The target is the glucose-6-phosphate dehydrogenase NAD-binding domain-containing protein from Oscillatoriales.

Target sequence: MAKTLILHGSSGDLSQRQILPALLILHKTGQLNSMKIIALAMEPWDTDTFASKMWEAMLAKNSVPKGYTESDWLDFVQEKVLYMNLNLEVSDEKQVA

Starting binder sequence: GRKLSLSEFKKRLGLEGEVVLDADNPIYIDFTKSRSRPPGYSPDDAVFLVEIEEDYYTFLWIDKNGNPRLFKIPKEDVEEALNQ

Predicted complex (target, then binder):
Amino acid sequence: MAKTLILHGSSGDLSQRQILPALLILHKTGQLNSMKIIALAMEPWDTDTFASKMWEAMLAKNSVPKGYTESDWLDFVQEKVLYMNLNLEVSDEKQVA
Amino acid sequence: GRKLSLSEFKKRLGLEGEVVLDADNPIYIDFTKSRSRPPGYSPDDAVFLVEIEEDYYTFLWIDKNGNPRLFKIPKEDVEEALNQ
Repeated sequence: MAKTLILHGSSGDLSQRQILPALLILHKTGQLNSMKIIALAMEPWDTDTFASKMWEAMLAKNSVPKGYTESDWLDFVQEKVLYMNLNLEVSDEKQVA
Repeated sequence: GRKLSLSEFKKRLGLEGEVVLDADNPIYIDFTKSRSRPPGYSPDDAVFLVEIEEDYYTFLWIDKNGNPRLFKIPKEDVEEALNQ
């Protein structure tokens, strides 16, 4: 039974400081199971750009969980996350990839 | 204090639309009377709505050490917290 978590404000400060680090930990500890994440925000990014921008932001804000690496983060994003610019979401029907 | 938010906690549980974790809009609600609250939880802590099921809500809470926890609160406990 797959579930989708829609994360609004995915590029914002609380996401960088708290939510994305938390989701990474939940993923690496097996607590997300089959859940997938649609990350929404206004920046005109693709998912790979979202991943790199948020890694840099978490480093700058010192919110990367202790002991976690960029490889852990990129693996998490590749497995669980689809970033969608909200303008694209408004114009199209979208589904979890 | 009582801070609530996430669109007045989805319009006092009318919950129209999809469940959306909104990283820009945490919820502050006093769950101290609920036996389902996670250990170490304080009413000053933000929670984020993750899932709505028949008998409970699931929230995300992140403790002071950065450790996340998904926890389930029975709907009656949430309603009680809103009416205080």

All structures and effects on binding described here are computational predictions, and none was measured.

## Design 1: L60D and I62L

The calculation strongly disfavored L60D with I62L. In the binder's third strand, I62 had rested against the target's helical residues Q18 and A22, while L60 grazed I19, A22 and L26. The mutant could not be placed reliably. Burying an aspartate against this largely nonpolar surface would be costly, although the reshaped side chain at 62 may also have mattered.

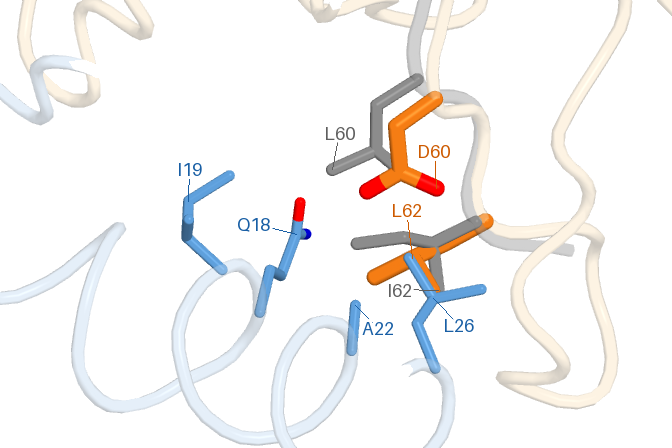
L60D and I62L near target Q18, I19, A22 and L26, with old side chains in gray, new ones in orange and target residues in blue. The close-ups each come from a single predicted structure, whose polar contacts are dashed; the discussion ignores those that don't recur across predictions.

## Design 2: F48A and E53D

F48A with E53D was also strongly disfavored, leaving no dependable model of the complex. F48, in the binder's second strand, had covered target I19, whereas loop residue E53 had no lasting contact. Trading an aromatic ring for a methyl group plausibly left a hydrophobic gap.

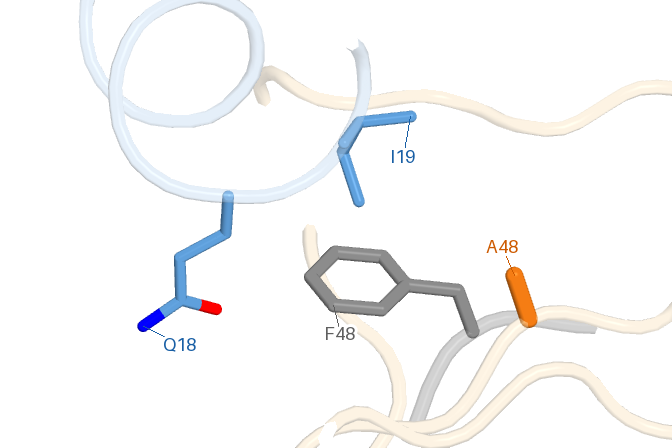
F48A beside target Q18 and I19.

## Design 3: L21K and A23I

Combining L21K and A23I fared much worse in the calculation. L21, in the binder's first strand, had touched target L5, L7 and I19 while its backbone hydrogen-bonded to I6 and H8, as in a shared β-sheet. Binder A23 continued the pairing at H8 and lay against S15. No convincing arrangement emerged for the mutant, perhaps because it put charge into a greasy site and bulk into a tight one.

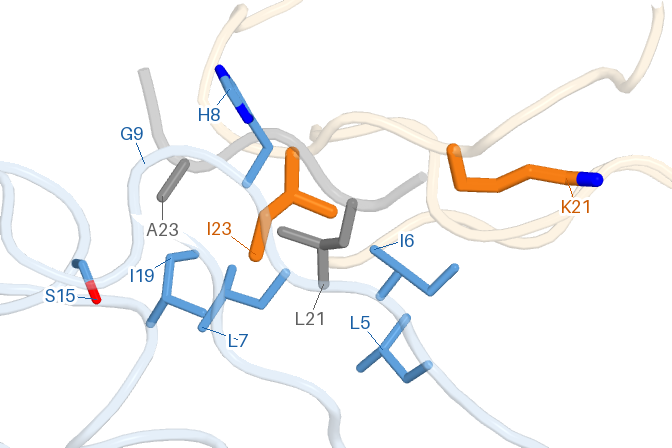
L21K and A23I, overlaid on the earlier design's pose, with target L5 to G9, S15 and I19.

## Design 4: L21Y and I62P

The pair L21Y and I62P was heavily disfavored. Its position on the target was uncertain, so no new contacts could be assigned. Tyrosine may have fitted poorly where leucine had met target L5, L7 and I19. Proline, which lacks a backbone NH, could have distorted the binder strand facing target Q18 and A22.

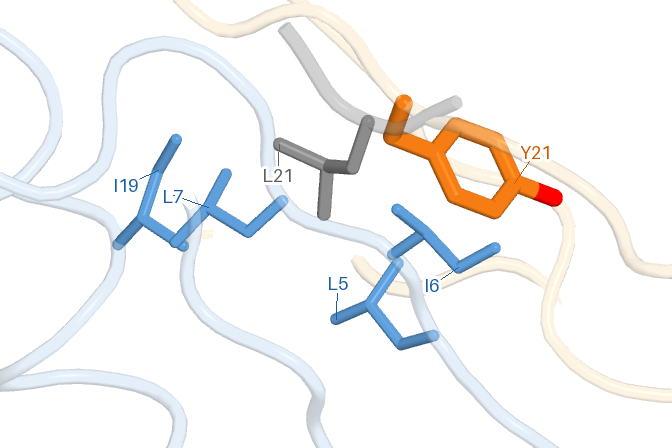
L21Y among target L5, I6, L7 and I19.

## Design 5: L21G and D22Q

L21G with D22Q was disfavored, though less severely, and again gave no trustworthy complex. Glycine removed the binder's hydrophobic side chain at 21 and probably loosened the pairing strand. Glutamine replaced an aspartate that had leaned on target H8, so either mutation could have contributed.

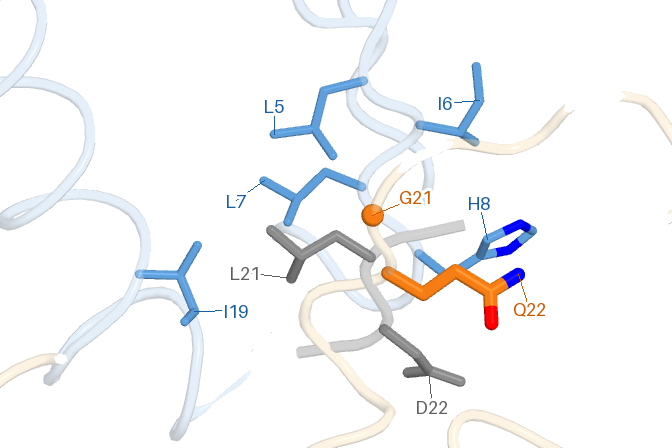
L21G and D22Q beside target L5 to H8 and I19.

## Design 6: A23R and E51R

The calculation came out strongly against A23R with E51R, and the binding geometry was unresolved. Binder A23 had sat close to target H8 and S15, where arginine might not fit. Binder E51 had touched target K3, so a positive charge there could have introduced repulsion.

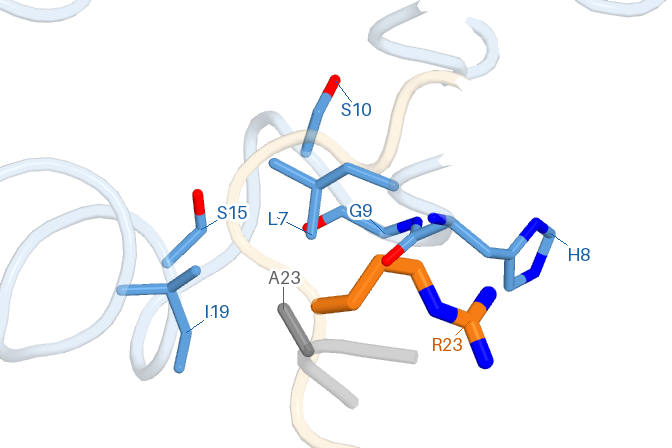
A23R, overlaid on the earlier design's pose, near target L7 to S10, S15 and I19.

## Design 7: L13I and E51D

L13I with E51D was strongly favored and replaced the starting binder as the working design. Where E51 had simply touched target K3, D51 formed a salt bridge with it, and binder A23 gained contact with target I19. The shorter acid may have positioned its charge better. Position 13, in the binder's first helix, made no steady target contact with either side chain, but an indirect contribution remained possible.

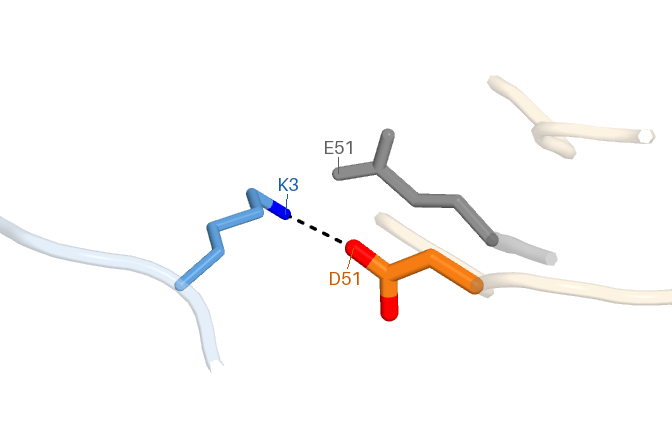
E51D beside target K3.

## Design 8: F48L and L60M

Adding F48L and L60M was strongly disfavored. L48 still touched target I19, and M60 settled against A22 and L26, where leucine had only brushed the helix. Binder V19 also gained contact with target L5 and a backbone hydrogen bond to I6. However, binder L21 and A23 both lost I19, and a salt bridge between binder E53 and target K3 disappeared. The gains apparently did not make up for these losses.

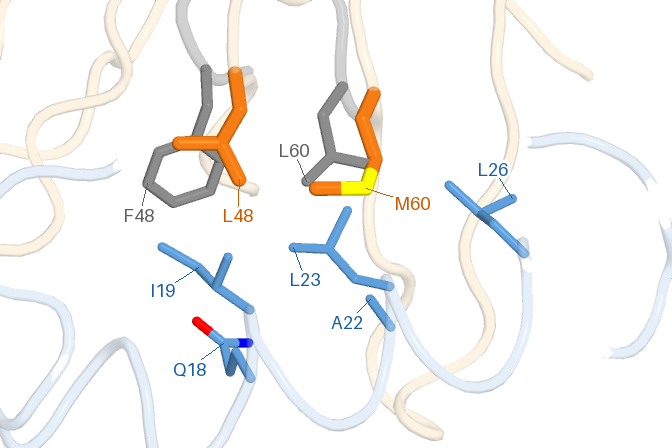
F48L and L60M facing target Q18, I19, A22, L23 and L26.

## Design 9: D22S and F48Y

D22S with F48Y fell far below the working design in the calculation. Y48 kept target I19, reached L14 and hydrogen-bonded to Q18. Meanwhile S22 retained only a faint contact with target H8, binder V20 lost I6, and binder L21 lost I19. Looser packing along the first strand may have outweighed the tyrosine's new interactions.

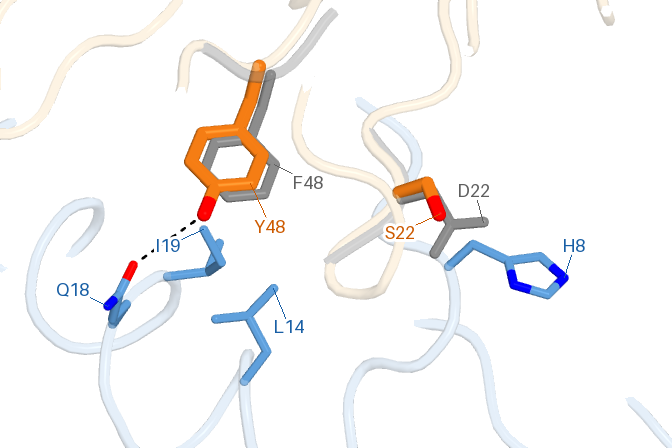
D22S and F48Y with target H8, L14, Q18 and I19.

## Design 10: P43A and F48Y

Paired with P43A, F48Y was favored, and both mutations entered the working design. Y48 lay against target I19 as phenylalanine had, and binder loop position 43 had no steady target contact before or after. The contacts therefore did not explain the gain. Tyrosine was evidently acceptable here, which cast suspicion on D22S in design 9.

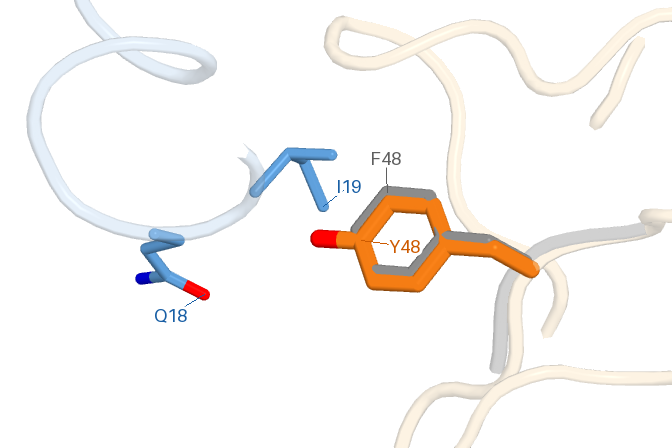
F48Y beside target Q18 and I19.

## Design 11: E18R and L21V

The calculation strongly disfavored E18R with L21V. The binder shifted: R18 packed more fully on target I6 than glutamate had, V19 gained a backbone hydrogen bond to I6, and Y48 reached target L14. V21 kept the backbone pairing and target L5 and L7, but both it and binder A23 lost I19. Valine was probably too short to span from the target's strand to its helix, though E18R may have shared the blame.

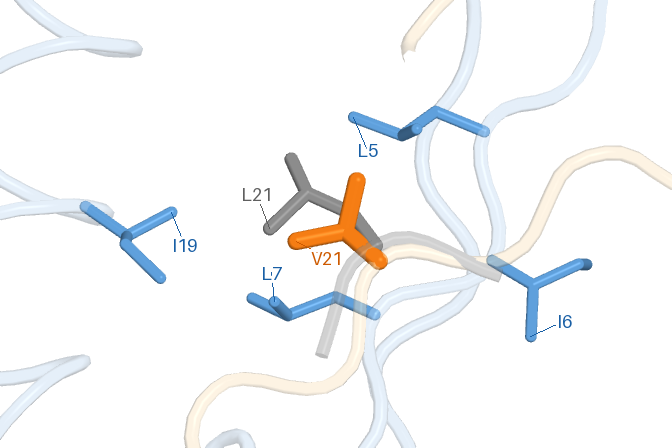
L21V with target L5, I6, L7 and I19.

## Design 12: V50L and P68F

V50L with P68F was sharply disfavored and yielded no credible placement. Binder V50 had touched target L5, and P68, in the fourth strand, had nestled against target A22, I25 and L26. Both replacements were hydrophobic but larger, so crowding was a possible cause, as was losing proline's backbone constraint.

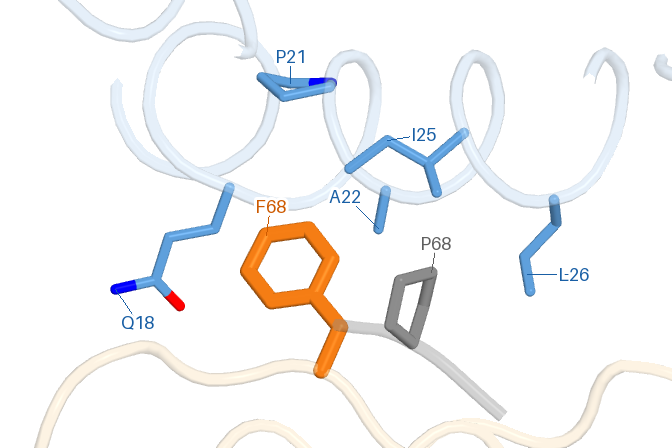
P68F against target Q18, P21, A22, I25 and L26.

## Design 13: V50T and E53M

The combination of V50T and E53M was disfavored. T50 preserved the contact with target L5, while M53 lost the glutamate's marginal contact with K3. A hydroxyl beside a leucine, or one less negative charge near a lysine, could each have accounted for the decline.

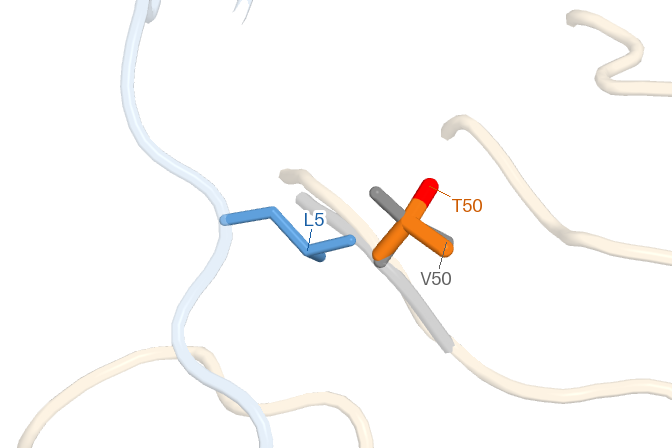
V50T beside target L5.

## Design 14: V20L and A23V

The calculation also disfavored V20L with A23V. V23 kept its backbone hydrogen bond to target H8 and added L7, G9 and L14 to alanine's contacts with S15 and I19. L20 held on to target I6 but lost H8. The extra contacts may have reflected crowding, consistent with the poor showing of designs carrying isoleucine or arginine at 23.

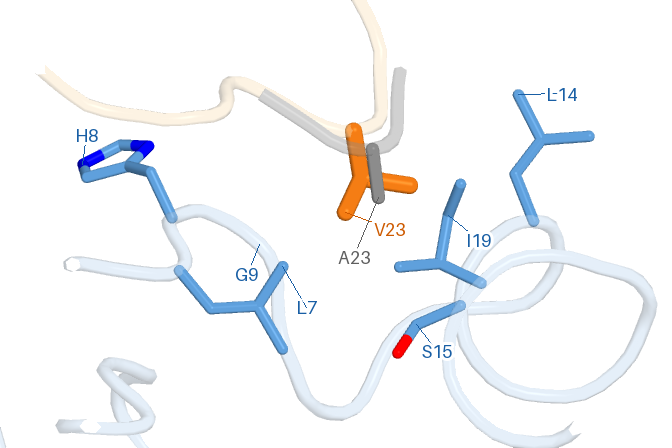
A23V among target L7, H8, G9, L14, S15 and I19.

## Design 15: I62S and L70I

I62S with L70I was disfavored by a wide margin. S62 lost target Q18 and scarcely reached A22, whereas binder position 70 touched target L26 with either side chain. The likelier cause was that small, polar serine left part of the target helix uncovered.

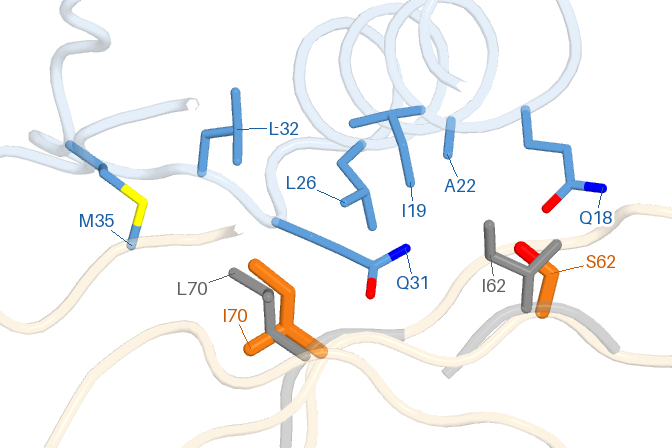
I62S and L70I near target Q18, I19, A22, L26, Q31, L32 and M35.

## Design 16: L15G and Y56S

L15G with Y56S was favored and was carried into the working design. Neither binder position, in a loop and the third strand respectively, steadily touched the target before or after. Yet binder G17 gained backbone hydrogen bonds to target K3 and T4, and V19 reached target A2. The salt bridge from binder D51 to K3 was lost, as were the contacts of binder V20 with H8 and A23 with I19. A more flexible loop may have let the strand pairing extend, although neither mutation was tested alone.

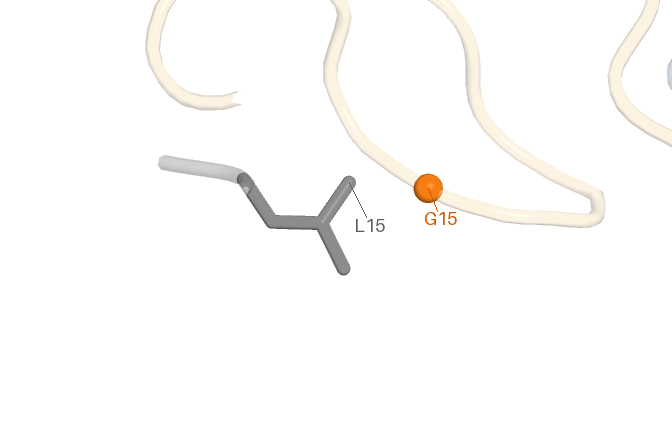
L15G, with the old binder overlaid on the new pose and no target residue near enough to be drawn.

## Design 17: S36D and V50M

The calculation was essentially indifferent to S36D with V50M, and the working design stayed unchanged. Binder V50 had by then come to touch target M1 and hydrogen-bond to the backbone of A2. M50 kept both and reached M35, while binder D51 gained contact with A2. Loop position 36 made no lasting contact in either form. Flexible methionine seemed to be accommodated without a net benefit.

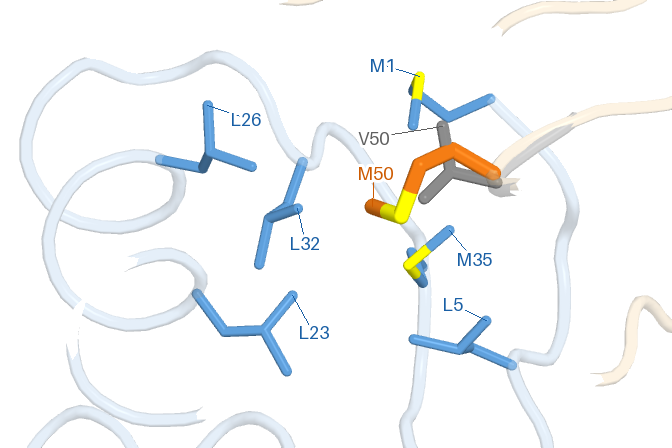
V50M with target M1, L5, L23, L26, L32 and M35.

## Design 18: D22L and D24Y

D22L with D24Y was strongly disfavored. L22 touched target L5 instead of H8, and Y24 lay on H8 and L14, where aspartate had only skimmed H8 and G9. Binder D51 recovered its salt bridge, but G17 lost its backbone hydrogen bond to target K3, V19 lost A2, and L21 lost L5. The new hydrophobic side chains may have pulled the pairing strand out of position.

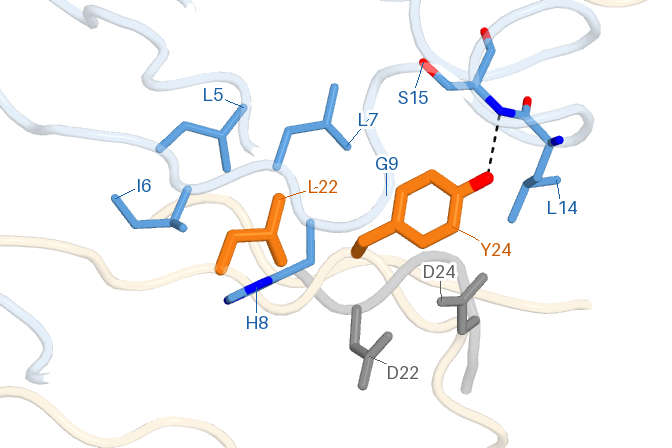
D22L and D24Y, with the old binder overlaid on the new pose, near target L5 to G9, L14 and S15.

## What the predictions favor

Design 16 was the best overall, strongly favored over the start and with a confidently modelled interface. It carried L13I, L15G, P43A, F48Y, E51D and Y56S.

Final binder sequence: GRKLSLSEFKKRIGGEGEVVLDADNPIYIDFTKSRSRPPGYSADDAVYLVDIEEDSYTFLWIDKNGNPRLFKIPKEDVEEALNQ

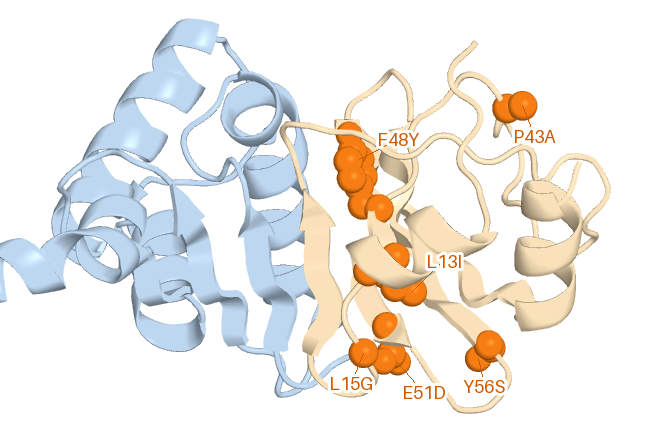
The final complex, with the target in pale blue, the binder in pale orange and side chains that differ from the start as orange spheres.

The predictions favored a binder that paired its backbone with the target from K3 to H8, through G17, V19, L21 and A23. Leucine at 21 bridged target L5, L7 and I19, and every design with a charged, aromatic or smaller residue there was disfavored. The better designs also kept valine at 20 against target I6, aspartate at 22 against H8, and a small alanine at 23 against S15.

The target helix called for hydrophobic cover of the right shape: an aromatic residue at binder position 48 over L14 and I19, isoleucine at 62 over Q18, I19 and A22, compact proline at 68 against A22, I25 and L26, and leucine at 70 against L26. At the target's N-terminus, valine or methionine suited binder position 50. Aspartate suited 51, where it finally hydrogen-bonded to the backbone of M1 and A2, so its earlier salt bridge appeared dispensable.

Because mutations came in pairs, these preferences remain inferences. On that footing, the predictions argued against charge on the hydrophobic face, bulk at 23 or 68, small side chains at 48 or 62, and new contacts gained at the expense of the paired strand.